User: The target is Drosophila acylphosphatase: MGIPDIRLLVTLDFEVYGHVQGLNLTKDTRDRCTKAGITGWVKNSKQGTIVGKMQGPKEEVDKMITWLSTEGSPGCQIDRCEVRNQGNLSRLDYKDFAIRF

The starting nanobody, numbered sequentially, is: QVQLVESGGGSVQAGGSLRLSCAASGSTVSDLNTGWYRQAPGKQRELVAAIIANGNPYYADFVKGRFTISRDNAKNTVYLQMNSLKPEDTAVYYCKASYSRRRYPGSPDVYWGQGTQVTVSS

This is the structural model for those sequences.
Amino acid sequence: MGIPDIRLLVTLDFEVYGHVQGLNLTKDTRDRCTKAGITGWVKNSKQGTIVGKMQGPKEEVDKMITWLSTEGSPGCQIDRCEVRNQGNLSRLDYKDFAIRF
Amino acid sequence: QVQLVESGGGSVQAGGSLRLSCAASGSTVSDLNTGWYRQAPGKQRELVAAIIANGNPYYADFVKGRFTISRDNAKNTVYLQMNSLKPEDTAVYYCKASYSRRRYPGSPDVYWGQGTQVTVSS
């Protein structure tokens, strides 16, 4: 029997470029991350992007990055999703996923 | 400079299949987030499917189960296998690529191909 996906916890910073603000992307990101067991935070940046940090099971974080890189919330026009500071974790640093201001 | 060339479009009857190819140059496809978008006359361009640099695929809800995106690193090409085609799949299909990290200040955010026509007759 395999050990569950908790052995593959990852952390990363992300920034989403495009027409991405004012379209519920932060709320949808929080809701999707919460359902997937991903912790961290997301906010609108002063540069017009969406920025944040995700920590969680690798498979679920990869699915979130795929969504942020491609479709995003309805009405978003995603140009790219930049990922920085990706690494492995032994435990999560956050208790939930929150929208920051 | 990244360039993308689409091919494989054409005319088929409903229920038929086509395979689209997006050949990349100027970068390795394993470094790119690559996607297929389509645009029918009078409509906005919409995402069909994508494969990000790590190999994860994504499919729009309307095409799940009918289309498969894949990547061949040796040929530097991304494919869209389209099965069970419907007349509403008629559109120009475009390949789009981007890096997951800006290559340099001022670099392009996205690269687009010129498109390939897919026509599905009933």
């Amino acid at each position: 029997m395999g050990i569950p996906d908790i052995r593959l916890l990852v952390t990363l910073d992300f920034e989403v470029y495009g027409h991405v603000q004012g379209l519920n992307l932060t709320k949808d990101t929080r809701d999707r991350c919460t359902k997937a067991g991903i912790t961290g935070w997301v906010k609108n940046s002063k540069q017009g992007t969406i920025v944040g940090k995700m920590q969680g099971p690798k498979e679920e974080v990869d699915k979130m990055i795929t969504w942020l890189s491609t479709e995003g919330s309805p009405g978003c026009q995603i140009d790219r999703c930049e990922v920085r500071n990706q690494g492995n974790l032994s435990r999560l640093d956050y208790k939930d996923f929150a929208i920051r201001f | 400079q990244v360039q993308l060339v689409e091919s494989g479009g054409g005319s088929v009857q409903a229920g038929g299949s086509l395979r689209l190819s997006c050949a990349a140059s100027g970068s390795t496809v394993s470094d790119l987030n690559t996607g297929w978008y389509r645009q029918a006359p009078g409509k906005q361009r919409e995402l069909v499917a994508a494969i990000i640099a790590n190999g994860n695929p994504y499919y729009a809800d309307f095409v799940k189960g009918r289309f498969t995106i894949s990547r061949d690193n040796a040929k530097n090409t991304v494919y869209l296998q389209m099965n069970s085609l419907k007349p509403e799949d008629t559109a120009v299909y475009y390949c789009k690529a981007s890096y997951s990290r800006r290559r340099y200040p001022g670099s392009p955010d996205v690269y687009w191909g010129q498109g390939t026509q897919v026509t599905v007759s009933s």

Advisor: All structures and outcomes here are computed predictions, untested by experiment.

User: Is binding preserved with I to T at binder position 52 and P to N at 57?

Advisor: No, predicted binding falls sharply. In CDR2, I52 packs against target T66, which P57 only grazes. The mutant has no reliable pose, perhaps from losing hydrophobic contact, though the edits cannot be separated. The start remains the incumbent.

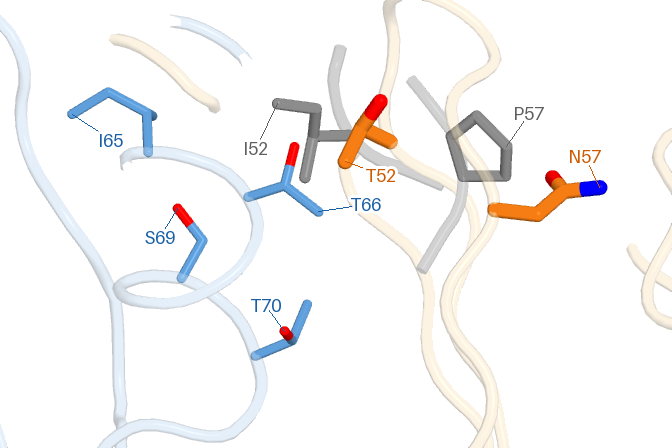
Edits at 52 and 57 near target T66, with old side chains gray, new ones orange and target residues blue. Dashes in these pictures mark polar contacts in a single prediction; only those that persist from model to model count as bonds in the text.

User: Are A to Q at 50 and Y to D at 58 harmful or helpful?

Advisor: Very harmful, the model suggests. A50 touches target T70, while Y58 covers T66, W67, T70 and E71 and hydrogen-bonds to E71. No dependable pose emerges. Glutamine may crowd the helix, or aspartate may repel E71.

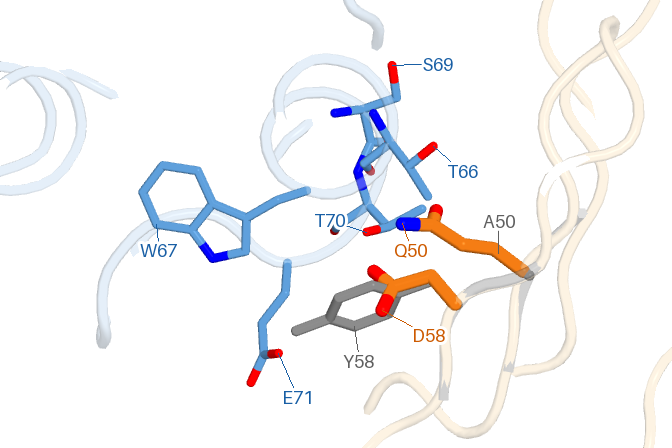
Q50 and D58 overlaid on the earlier pose, near target T70 and E71.

User: Do S to R at 98 and R to S at 102 raise, lower or preserve binding?

Advisor: They lower predicted binding greatly. In CDR3, S98 brushes target D79 and R80, and R102 sits near the like-charged R80. Placement becomes uncertain, possibly because R98 brings bulk and positive charge beside R80.

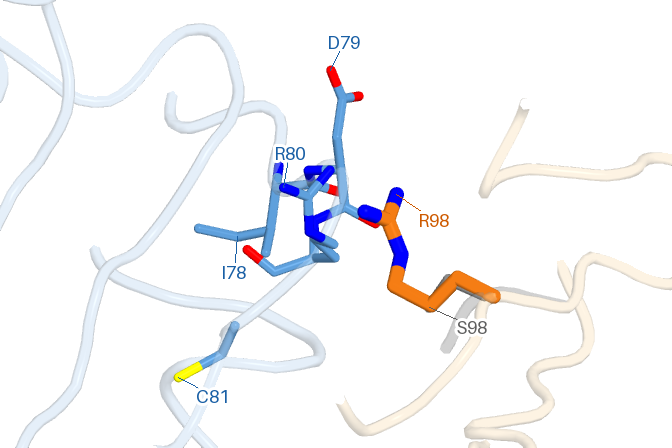
R98 overlaid on the earlier pose, near target D79 and R80.

User: Is Y to W at 58 predicted to bind less well than the incumbent?

Advisor: No, much better binding is predicted, making this the incumbent. Tryptophan keeps the packing on target T66, T70 and E71, though here without the W67 contact or E71 hydrogen bond. Binder I52 gains target I65, N56 gains T66, and K96 bonds to D79's backbone, while L47, A50 and R101 lose some packing. The broader ring may seat the binder better.

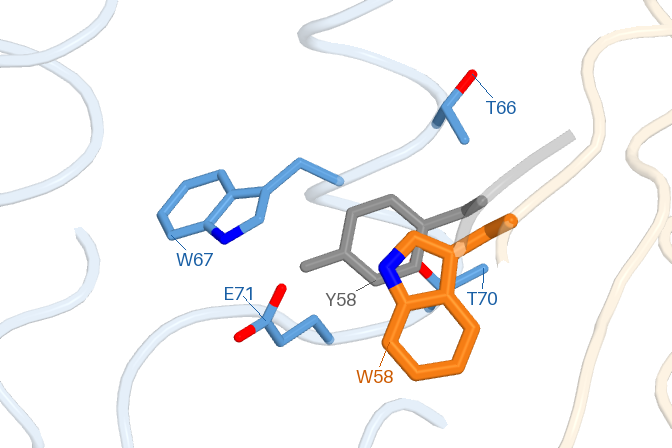
Y to W at 58, beside target T66, W67, T70 and E71.

User: How does R to K at 101 affect the thermodynamic favourability of binding?

Advisor: It goes down in the prediction. R101 skims target R80, E82 and V83; lysine reaches only the last two, and binder R103 stops packing on R80. Charge alone seems insufficient here.

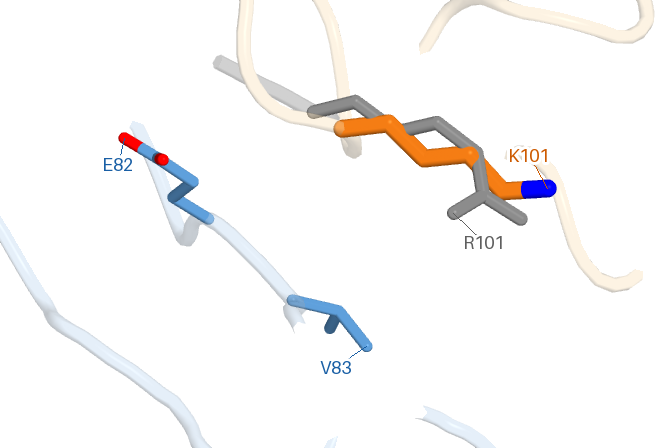
R to K at 101, beside target E82 and V83.

User: Is binding preserved with N to Y at 56 and R to Q at 102?

Advisor: No, it is predicted to be greatly reduced. N56 packs on and hydrogen-bonds to target T66, while R102 lies near R84. The model cannot place the mutant reliably. A ring may not fit at 56, but either edit could be responsible.

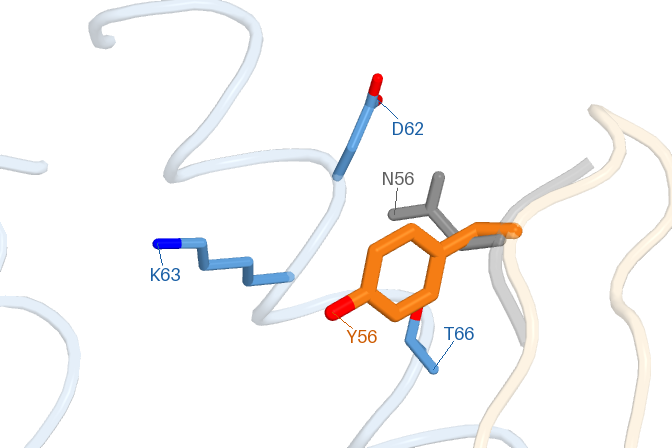
Y56 overlaid on the earlier pose, near target D62, K63 and T66.

User: Are P to T at 57 and S to T at 100 harmful or helpful?

Advisor: Helpful, by prediction, and both join the incumbent. Position 57 still grazes target T66, and 100 keeps its backbone-to-backbone hydrogen bond with V83. Binder K96 now packs on D79, and R102 forms a salt bridge with E82. Branched threonine favors extended backbones, which might steady CDR3 along the target's strand.

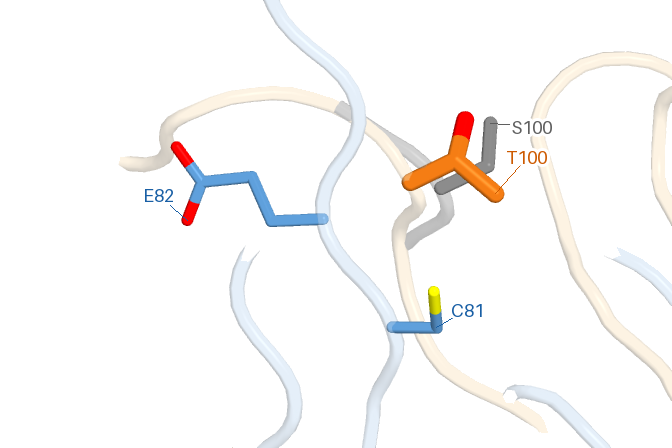
S to T at 100, beside target C81 and E82.

User: Does N to D at 56 raise, lower or preserve binding?

Advisor: It lowers predicted binding. Aspartate keeps the hydrogen bond to target T66 but loses the packing. Binder I52 loses I65, and R102 gives up its E82 salt bridge, shifting from near R84 toward R80. Negative charge may be unwelcome near target D62.

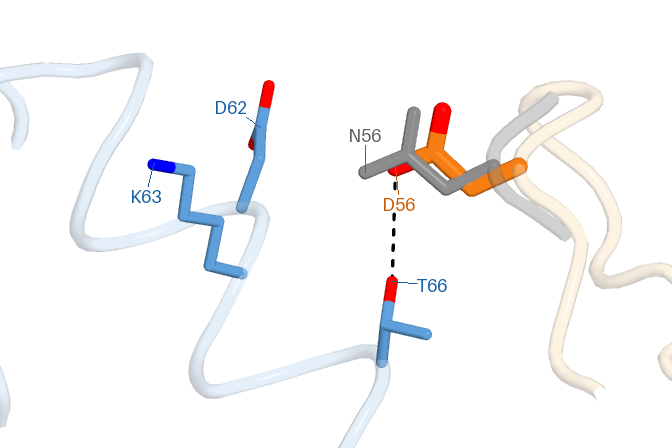
N to D at 56, beside target D62, K63 and T66.

User: Is weaker binding predicted with S to K at 98?

Advisor: Yes, far weaker binding is predicted. S98 hydrogen-bonds to the backbone of target D79 and packs on R80. Lysine yields no trustworthy pose, echoing the arginine mutant and suggesting that long, positive side chains do not suit this spot.

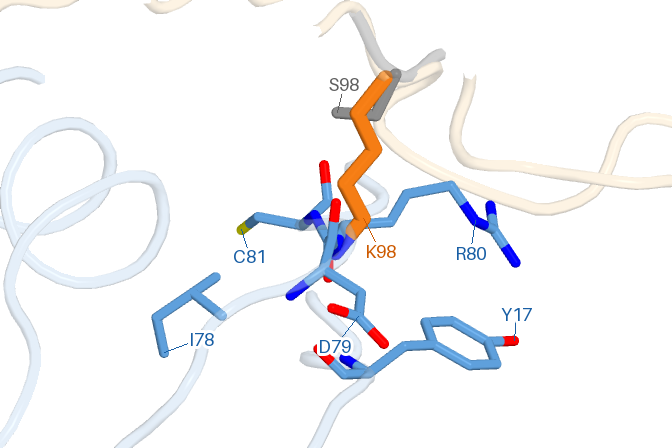
K98 overlaid on the earlier pose, near target D79 and R80.

User: How do W to E at 58 and D to E at 109 affect the favourability of binding?

Advisor: Computed favourability drops steeply. In this incumbent, W58 packs on target T70 and E71 and hydrogen-bonds to E71; D109 packs on Y17 and salt-bridges R80, close to D79. No convincing pose remains. Again an acid replaces the ring beside E71, though lengthening 109 may also matter.

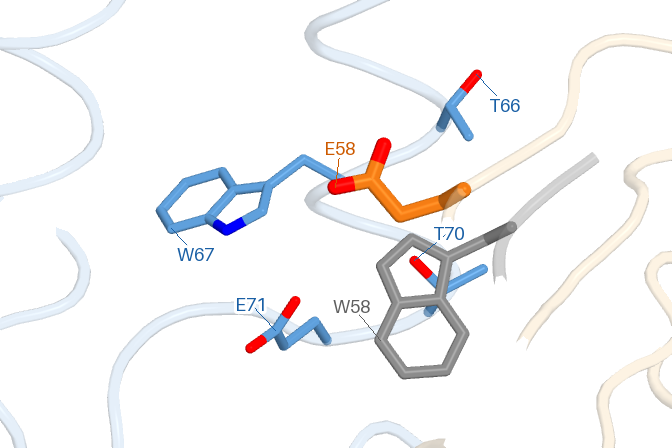
E58 overlaid on the earlier pose, near target T70 and E71.

User: Is binding preserved with T to S at 57 and R to Y at 101?

Advisor: No, the model has it reduced. Position 57 still brushes target T66, but Y101 grazes only E82, losing R80 and V83, and binder K96 stops packing on D79. As with lysine, arginine's light contacts may be missed, though S57 could contribute.

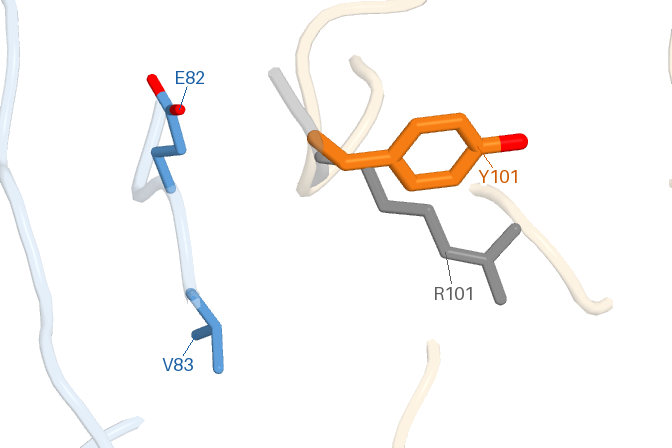
R to Y at 101, beside target E82 and V83.

User: Is T to S at 100 harmful or helpful?

Advisor: Harmful, apparently, in the prediction. The backbone bond to target V83 survives, but binder I52 loses its packing on I65, as does K96 on D79. Because T57 stays, this reversal shows that T100 itself contributes, perhaps by shaping the loop.

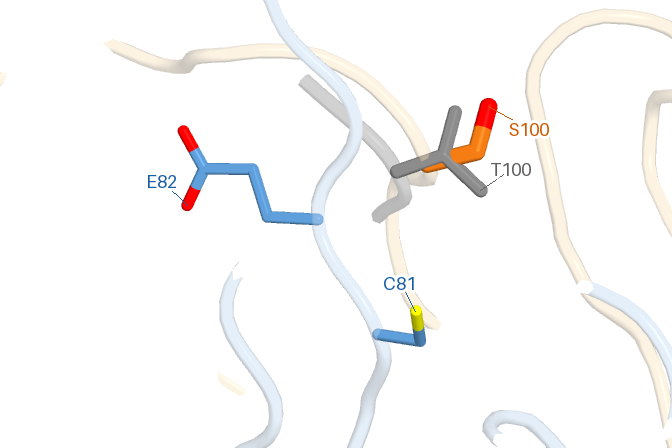
T to S at 100, beside target C81 and E82.

User: Do Y to S at 99 and V to I at 110 raise, lower or preserve binding?

Advisor: They roughly preserve predicted binding, so the incumbent stays. Y99 skims target R80 and C81, whereas S99 makes a backbone hydrogen bond to R80. I110 packs on D79 as valine does. Binder N54 bonds to D62's backbone and D109 packs on R80, easing away from D79, but K96 loses its D79 packing. These changes may cancel.

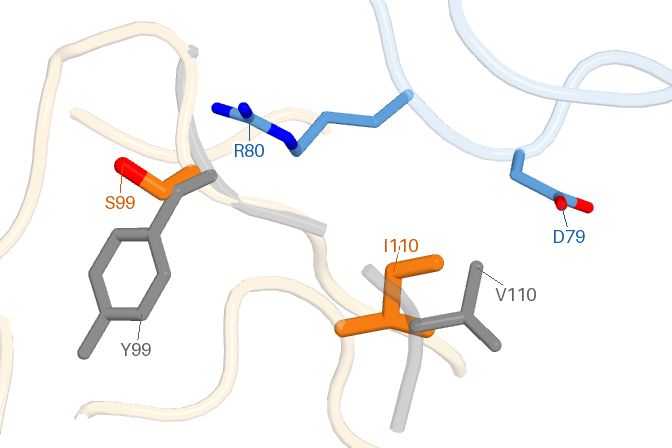
Y to S at 99 and V to I at 110, beside target D79 and R80.

User: Is the mutant with I to R at 52 and R to F at 102 predicted to bind less well than the incumbent?

Advisor: Yes, much weaker binding is predicted, with no reliable pose. The edits replace the isoleucine packed on target I65 and T66 and remove the salt bridge to E82. Either could be costly.

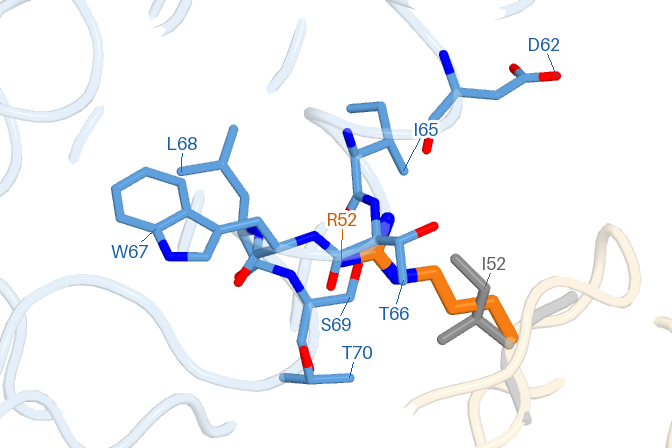
R52 overlaid on the earlier pose, near target I65 and T66.

User: How does Y to I at 99 affect the favourability of binding?

Advisor: It is predicted to go down. Isoleucine grazes target R80 and C81 as tyrosine does. Surrounding contacts shift much as in the S99 mutant, but without the new bond to R80, and binder I52 loses I65. Those differences may account for the decline.

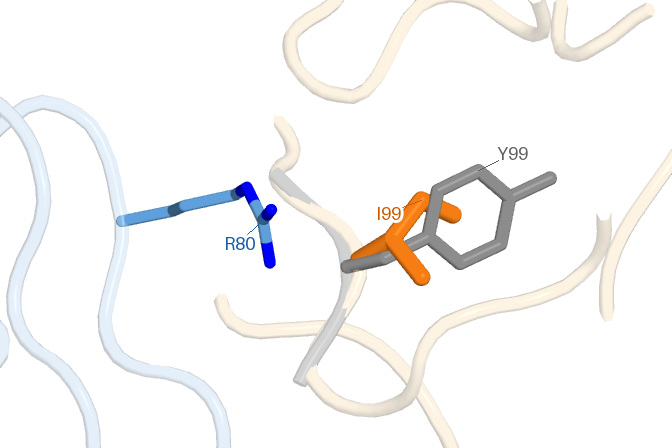
Y to I at 99, beside target R80.

User: Is binding preserved with I to F at 52?

Advisor: No, predicted binding drops sharply. I52 nestles against target I65 and T66, and phenylalanine gives no dependable pose. Both are hydrophobic, so shape probably matters.

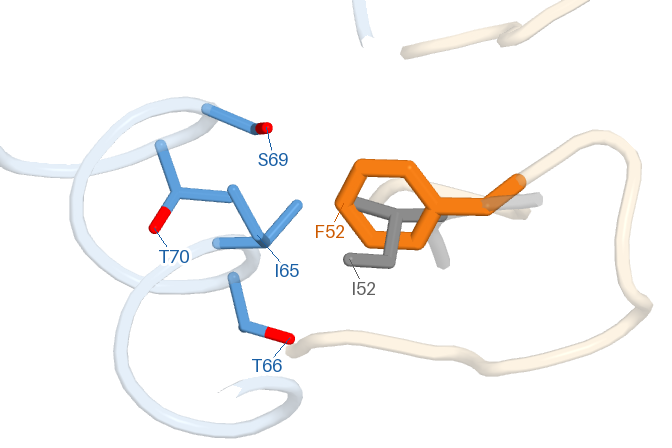
F52 overlaid on the earlier pose, near target I65, T66, S69 and T70.

User: Which design is best overall, and what does this target want?

Advisor: The best carries T57, W58 and T100, and has a confidently modelled interface and far better predicted binding than the start: QVQLVESGGGSVQAGGSLRLSCAASGSTVSDLNTGWYRQAPGKQRELVAAIIANGNTWYADFVKGRFTISRDNAKNTVYLQMNSLKPEDTAVYYCKASYTRRRYPGSPDVYWGQGTQVTVSS

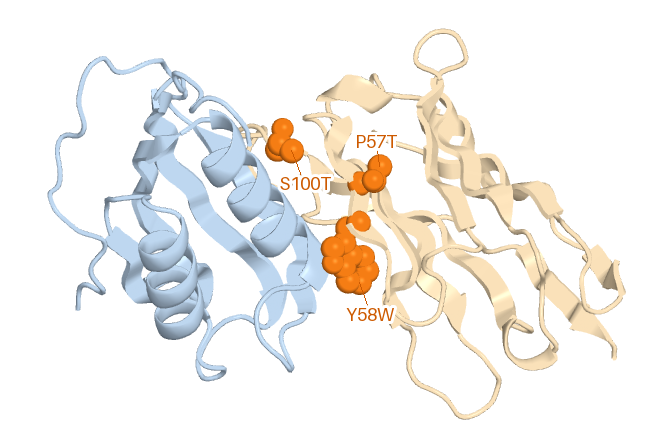
The final complex, with target pale blue, binder pale orange and changed side chains as orange spheres.

Against the target's helix, from I65 to E71, the predictions favor a broad aromatic at binder position 58, a branched aliphatic at 52 and a neutral amide at 56. Binder N33 and L47 add contacts with S69 and T70.

Along the target's strand, they favor small, polar S98, threonine at 100 and arginine at 101. The best design also keeps K96 bonded to the backbone of I78 and D79, V110 packed on D79, and salt bridges from R102 to E82 and D109 to R80, although none of these four is tested alone.

The predictions argue against phenylalanine at 52, aspartate at 56, long positive residues at 98, isoleucine at 99 and, on evidence from paired edits only, acids at 58.